# Fitting an antibody to a surface of charges, loops and prolines

How can a binder satisfy acidic and basic side chains, exposed backbone and nonpolar rings all at once? This site on a Streptomyces peptidase inhibitor family I36 protein presents each of them. Covering the rings is generally favorable, but any polar group buried alongside them needs a partner to replace its lost water.

Target sequence: MNAKRILLAATALAAVTITTAPTAQATPAPQRTSAAEPAPTTAHATGILHLWEETGYQSWCADYDGHSSDWGDCRNKVSSLHNNGYPGNLDDVYVYWGRNHSGARRGIYNGVAISNLYDWRYENAGSGANERLDNNIASHRWVNLP

Starting antibody Fv: VH: QVQLKQSDAELVKPGASVKISCKASGYTFTFLKVHWVKQKPEQGLDWIGYISGYYGYIKYNEKFKDKVTLTADKSSSTASMHLNSLTSEDSAVYFCKRFAFGHYYWGQGTTLTVSS VL: DILMTQSHKFMSTSVGDRVSITCKASQDIDFELAWYQQKPGRSPKVLIYSDDIRLTGVPDRFTGSGSGTDFTLTISNVQSEDLTDYFCQQHDNDQQTFGVGTKLELK

Predicted starting complex, target first:
Amino acid sequence: MNAKRILLAATALAAVTITTAPTAQATPAPQRTSAAEPAPTTAHATGILHLWEETGYQSWCADYDGHSSDWGDCRNKVSSLHNNGYPGNLDDVYVYWGRNHSGARRGIYNGVAISNLYDWRYENAGSGANERLDNNIASHRWVNLP
Amino acid sequence: QVQLKQSDAELVKPGASVKISCKASGYTFTFLKVHWVKQKPEQGLDWIGYISGYYGYIKYNEKFKDKVTLTADKSSSTASMHLNSLTSEDSAVYFCKRFAFGHYYWGQGTTLTVSS
Amino acid sequence: DILMTQSHKFMSTSVGDRVSITCKASQDIDFELAWYQQKPGRSPKVLIYSDDIRLTGVPDRFTGSGSGTDFTLTISNVQSEDLTDYFCQQHDNDQQTFGVGTKLELK
Repeated sequence: MNAKRILLAATALAAVTITTAPTAQATPAPQRTSAAEPAPTTAHATGILHLWEETGYQSWCADYDGHSSDWGDCRNKVSSLHNNGYPGNLDDVYVYWGRNHSGARRGIYNGVAISNLYDWRYENAGSGANERLDNNIASHRWVNLP
Repeated sequence: QVQLKQSDAELVKPGASVKISCKASGYTFTFLKVHWVKQKPEQGLDWIGYISGYYGYIKYNEKFKDKVTLTADKSSSTASMHLNSLTSEDSAVYFCKRFAFGHYYWGQGTTLTVSS
Repeated sequence: DILMTQSHKFMSTSVGDRVSITCKASQDIDFELAWYQQKPGRSPKVLIYSDDIRLTGVPDRFTGSGSGTDFTLTISNVQSEDLTDYFCQQHDNDQQTFGVGTKLELK
């Protein structure tokens, strides 16, 4: 790690931007079971791949606006997600079984929200082939699906 | 299972306009990208463009942007392609296609014949 | 635009042979290439996408390979139903382009 990156991170944390509030938005009271929760249906793209630890878009985990070689604290814990990327080039997502975009993968088109990743499986190639996606995703890339 | 059903073949005169529809059925709606492809007899496939029905985003191949208008109707799960100012060069089979849930779905094709 | 070139419009083979159909992209598309089969009067059928991912129901005699700019569809143990048209298509950007096709014929 070089010192410039550490100093920049500390300065960014002190940024006057918005974030003095705790992430209380991450805990709206769950109001129903995952099967009853409506999908996010916003017509407004955020440019974000949204990740939740529970089905039905509950228990926010992470937001990504770029690729990730390792979901870190969200690795193998995500049960619902939403590709709310800006439409256009590189607006689809491959999710991967392993870190560093390794192993089996599954494409998720721009705009798709998945309330229960248990209902989805990896493609039939690579480590983790045909396994369910629920609690079983480690990395992702933004791509153009065919 | 998802099926893409396209509108019936059309025989039209030069200068007319036509609408070709592509309706998804079987599995529930999704507003995934719907691509349109042109195939003239004994020729390859020309990509026309796509519409992302969820956001209303449209991308055209520059070659077709003045010929084609793409639309989508979420409530009927139908994507449509409007072709204007038809000439004999527009006579072709037109396909809609989409990729969803690890599967490719193609419509059956719509034959357009522009004849005087 | 990314141009997709299939250098052979026609290729002759015999049942039981191995044949390789090639496709070249005008720029590096990594592994983002799909292969299609089309029989006369039918809509195209995807065999392979992302270079080497075979779709469910596609026989294992169809294999894709390559990366970057040069891609190959290999058909081992050619069957009579394989004697038809094959197209490549890049999906590295959102302007999908197709090769002109290669017709596989009985020698």

All structures here are computer models, and effects on binding are predicted from them rather than measured. HC and LC mark the binder's heavy and light chains, each numbered sequentially rather than by an antibody scheme. Each variant is compared with the parent sequence, the best design up to that point.

## 1. HC p.Lys33Gln

With HC p.Lys33Gln, predicted binding is reduced. The lysine forms salt bridges with target Asp91 and Asp92 and rests against target Tyr109. Glutamine is polar but neutral, and the variant cannot be placed reliably, suggesting that this acidic patch needs a positive partner. Lysine stays.

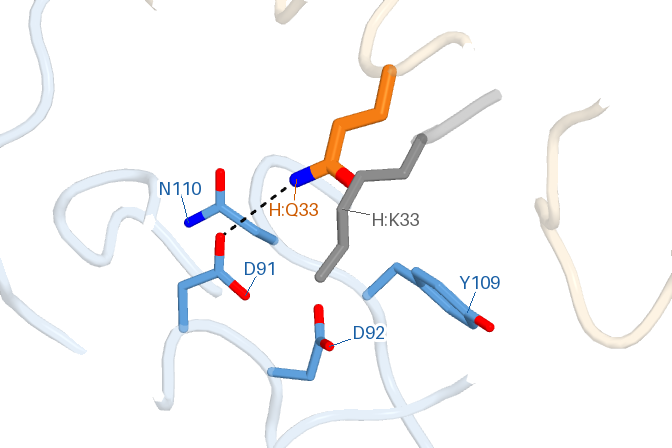
HC p.Lys33Gln, with the old side chain gray, the new one orange, and target Asp91, Asp92, Tyr109 and Asn110 blue. The close-ups each come from a single predicted structure, whose polar contacts are dashed; the text counts only contacts that most of the models share.

## 2. HC p.Lys33Ala

HC p.Lys33Ala is strongly disfavored by the calculation and is dropped. Again, no dependable complex emerges. Alanine lacks both the charge and the long hydrocarbon stem that could cover target Tyr109, which may explain the heavier penalty.

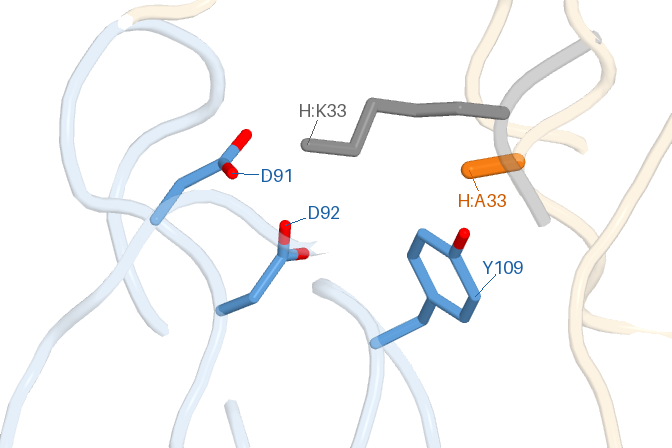
HC p.Lys33Ala with target Asp91, Asp92 and Tyr109.

## 3. HC p.Tyr57Arg

Predicted affinity is lower for HC p.Tyr57Arg, so tyrosine remains. Its ring lies against target Pro87 and Gly88, whereas the arginine variant's placement is uncertain. A flat aromatic face probably suits this proline-glycine loop better than a flexible, charged chain.

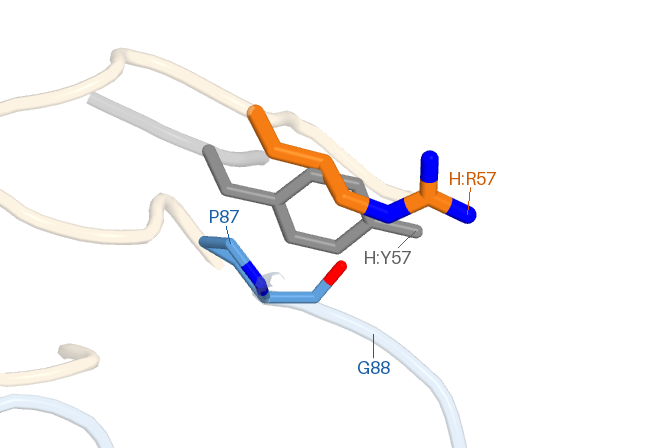
HC p.Tyr57Arg with target Pro87 and Gly88.

## 4. LC p.His91Trp

LC p.His91Trp improves predicted binding and enters the parent sequence. Histidine touches target Pro146 and hydrogen-bonds to the backbone of target Asn144. Tryptophan keeps only the proline contact, where its broader ring may fit better.

The binder also shifts. HC Lys33 trades its salt bridge with target Asp91 for a hydrogen bond to the target Leu145 backbone, HC His35 reaches target Pro146, and LC Tyr49 hydrogen-bonds to target Tyr94. Meanwhile, HC Lys97 loses its bond to the target Pro146 backbone, and HC Phe99 no longer leans on target Tyr109. The gain may reflect this whole rearrangement.

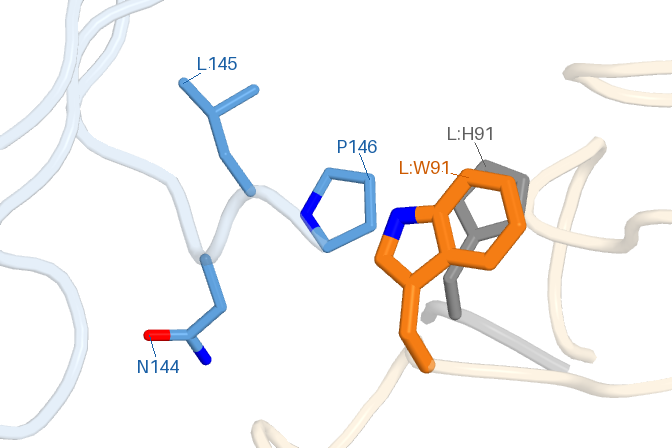
LC p.His91Trp with target Asn144, Leu145 and Pro146, the old binder overlaid on the new pose.

## 5. HC p.Tyr55Phe

HC p.Tyr55Phe leaves predicted binding essentially unchanged and is not kept. Removing the hydroxyl costs hydrogen bonds to target Asn84 and the target Ala45 backbone. The ring still meets target His44, Ala45 and Pro87, and adds Asn110. As the binder moves, LC Trp91 and LC Asp92 gain hydrogen bonds to target Asn144, perhaps compensating.

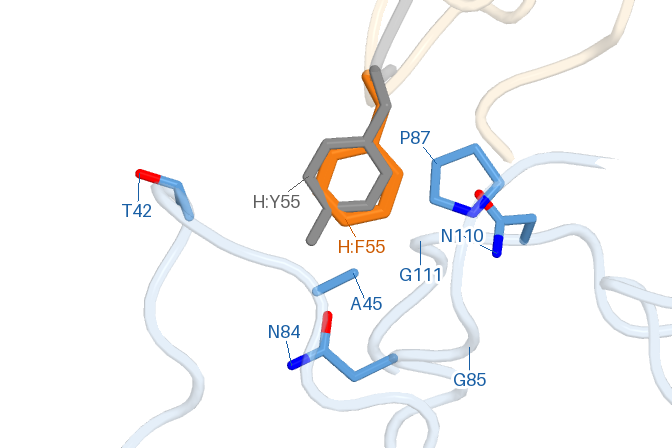
HC p.Tyr55Phe with target Ala45, Asn84, Pro87 and Asn110.

## 6. HC p.Ser52Ile, p.Tyr55Asn, p.Tyr57Phe; LC p.Asp94Tyr

Together, these mutations sharply reduce predicted binding, and none is retained. In the parent sequence, both HC tyrosines contact target Pro87, LC Asp94 touches target Asn144, and HC Ser52 has no consistent partner. The variant's orientation is too uncertain to trace the loss to any one mutation.

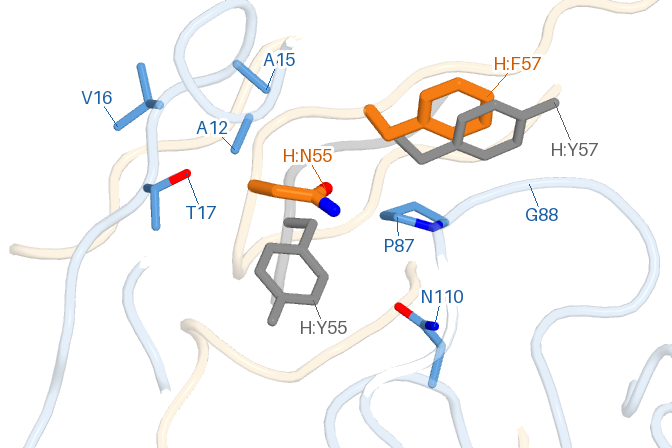
HC p.Tyr55Asn and p.Tyr57Phe, overlaid on the earlier pose, with target residues including Pro87, Gly88 and Asn110.

## 7. HC p.Leu32Gly

The calculation favors HC p.Leu32Gly, which is carried forward. By now the leucine has no persistent target contact, and glycine only grazes target Tyr109. Contacts do not explain the gain, although less bulk or a freer backbone might permit the accompanying shift in pose.

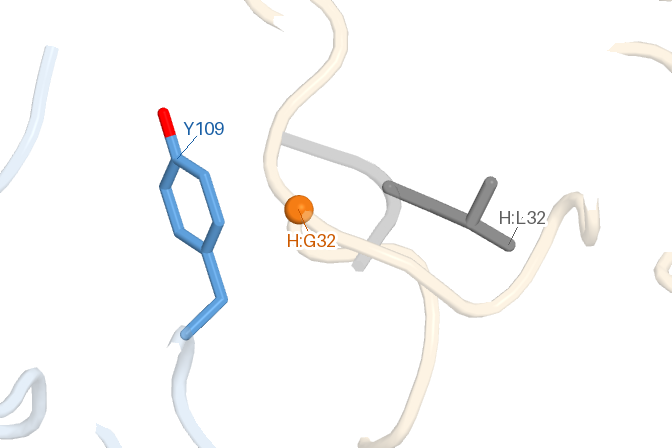
HC p.Leu32Gly with target Tyr109, the old binder overlaid on the new pose.

## 8. HC p.Tyr55Thr; LC p.Ile29Tyr, p.Asp51Ser, p.Leu55Ile

This combination has lower predicted affinity, so the parent sequence stands. In a shifted pose, HC Thr55 touches only target Asn110, giving up tyrosine's hydrogen bonds and its packing against target His44, Ala45 and Pro87. LC Tyr29 newly brushes target Lys4, while LC positions 51 and 55 still lack regular partners. The short threonine is a plausible cause, but it is not tested alone.

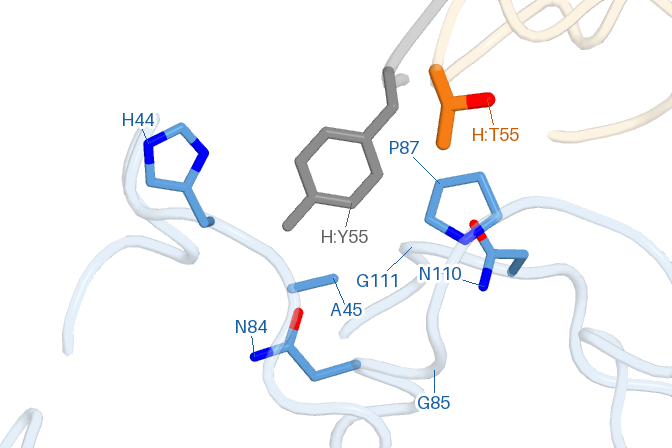
HC p.Tyr55Thr with target His44, Ala45, Asn84, Pro87 and Asn110.

## 9. LC p.Phe31Lys

Predicted affinity is higher with LC p.Phe31Lys, which joins the parent sequence. Both side chains lie against target Arg105, and lysine brings a like charge close to it, so local chemistry offers little explanation. The benefit may come from repositioning: HC Phe31 now meets target Gly111, HC Tyr55 meets target Asn110, and the LC Asp92 backbone hydrogen-bonds to target Asn144.

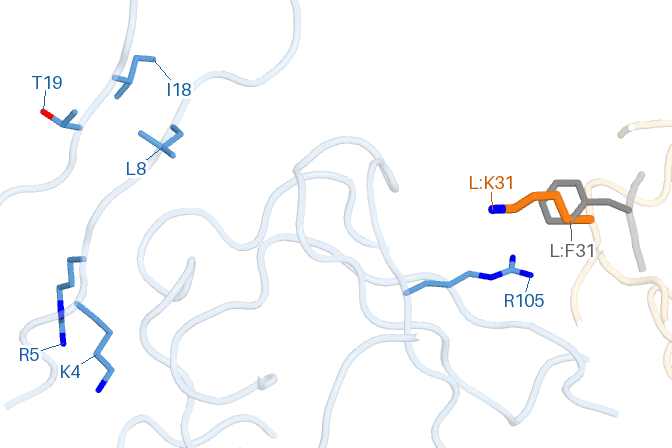
LC p.Phe31Lys with target residues including Lys4, Arg5 and Arg105.

## 10. HC p.Phe99Tyr

For HC p.Phe99Tyr, predicted binding is about the same, and the parent sequence is retained. Either ring covers target Pro146. Tyrosine also reaches target Tyr109, and LC Tyr49 gains a hydrogen bond to target Tyr94, yet these additions bring no clear advantage.

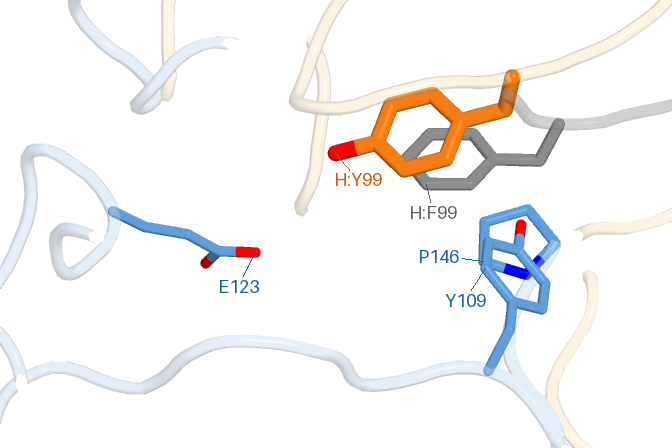
HC p.Phe99Tyr with target Tyr109, Glu123 and Pro146.

## 11. LC p.Asp94Leu

The calculation disfavors LC p.Asp94Leu, and the variant is set aside. Leucine preserves aspartate's contact with target Asn144 and adds target Asn89, while LC Glu32 gains a salt bridge to target Arg141. However, the LC Asp92 backbone loses its hydrogen bond to target Asn144, which may outweigh those gains in this background.

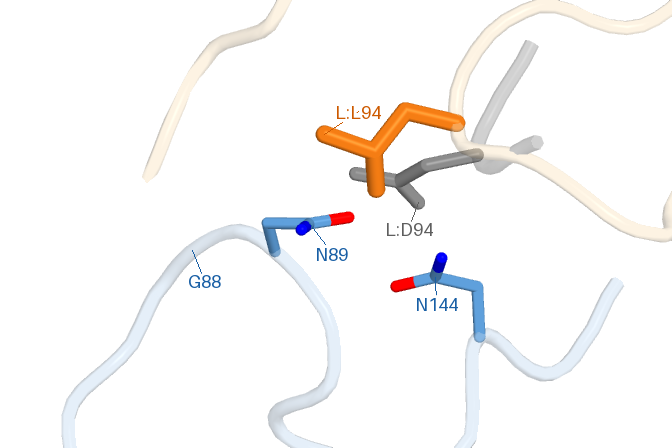
LC p.Asp94Leu with target Gly88, Asn89 and Asn144.

## 12. HC p.Tyr55Arg

HC p.Tyr55Arg makes little difference to predicted binding, so tyrosine stays. Arginine likewise contacts target Ala45 and Pro87 and hydrogen-bonds to target Asn84, while the bond to the target backbone moves from Ala45 to His44. Its length and flat, hydrogen-bonding tip apparently reproduce much of tyrosine's role.

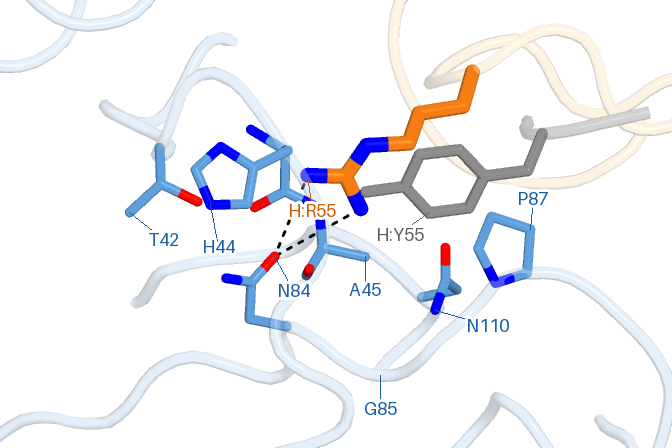
HC p.Tyr55Arg with target His44, Ala45, Asn84 and Pro87.

## 13. HC p.Tyr55Phe, p.Tyr57Asp; LC p.Tyr49Lys, p.Asn93Gln

Predicted affinity is far lower for this set, which is discarded. No trustworthy arrangement is found. The mutations remove the HC Tyr57 ring from target Pro87 and Gly88, replace LC Tyr49, which hydrogen-bonds to target Glu123, and lengthen LC Asn93, which skims target Asn144. HC p.Tyr55Phe is neutral alone in an earlier background, so suspicion falls on the others without singling one out.

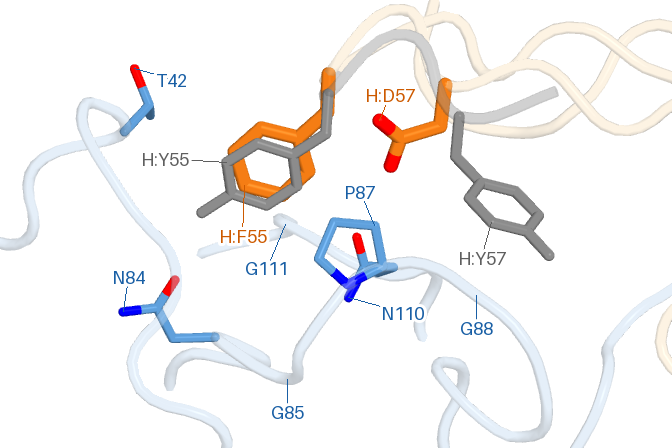
HC p.Tyr55Phe and p.Tyr57Asp with target Asn84, Pro87, Gly88 and Asn110.

## 14. HC p.Phe99Tyr, p.Ala100Asp; LC p.Asn93Ser, p.Asp94Leu

Predicted binding is improved by these mutations, and all are kept. HC position 99 still covers target Pro146, and HC position 100 still has no stable contact. LC position 93 continues to graze target Asn144, while LC Leu94 touches it and adds target Asn89. Elsewhere, HC Tyr104 leaves target Pro146, and HC Phe101 settles against target Arg106, Tyr122 and Glu123.

That new packing may account for the gain. Individually, HC p.Phe99Tyr is neutral and LC p.Asp94Leu is disfavored, so the benefit presumably needs the other mutations or their combination.

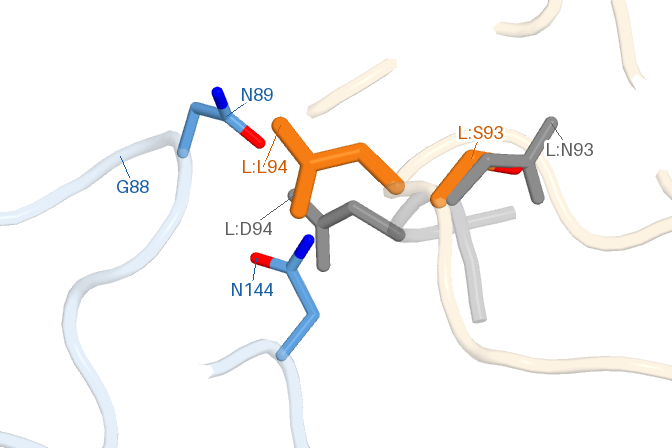
LC p.Asp94Leu and p.Asn93Ser with target Gly88, Asn89 and Asn144.

## What this target wants from a binder

Variant 14 is the best overall, with predicted binding greatly improved over the start. It carries HC p.Leu32Gly, p.Phe99Tyr and p.Ala100Asp, plus LC p.Phe31Lys, p.His91Trp, p.Asn93Ser and p.Asp94Leu.

Final sequence: VH: QVQLKQSDAELVKPGASVKISCKASGYTFTFGKVHWVKQKPEQGLDWIGYISGYYGYIKYNEKFKDKVTLTADKSSSTASMHLNSLTSEDSAVYFCKRYDFGHYYWGQGTTLTVSS VL: DILMTQSHKFMSTSVGDRVSITCKASQDIDKELAWYQQKPGRSPKVLIYSDDIRLTGVPDRFTGSGSGTDFTLTISNVQSEDLTDYFCQQWDSLQQTFGVGTKLELK

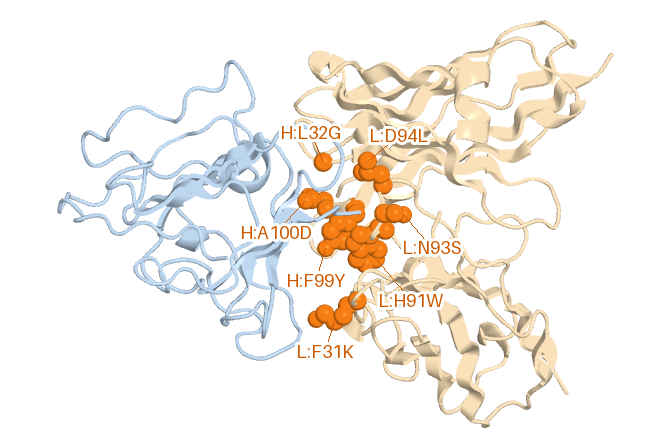
The final complex, with the target pale blue, the binder pale orange, and side chains that differ from the start as orange spheres.

The predictions favor aromatic rings against the target's prolines: HC Tyr57 at Pro87, and LC Trp91 with either phenylalanine or tyrosine at HC 99 around Pro146. HC 55 appears to need reach, accepting tyrosine, phenylalanine or arginine, whereas HC 32 does better with glycine than leucine.

They also favor a positive HC Lys33 facing target Asp92. In the final model, LC Asp30 and LC Glu32 pair with target Arg105 and Arg141, and HC Phe101 adds aromatic packing, though none of these three is mutated to test its role.

The calculations argue against neutralizing HC 33, replacing the HC 57 ring with a charged group and, less certainly, shortening HC 55. Leucine at LC 94 is disfavored alone but accepted in combination, so it should be judged together with the changes that accompany it.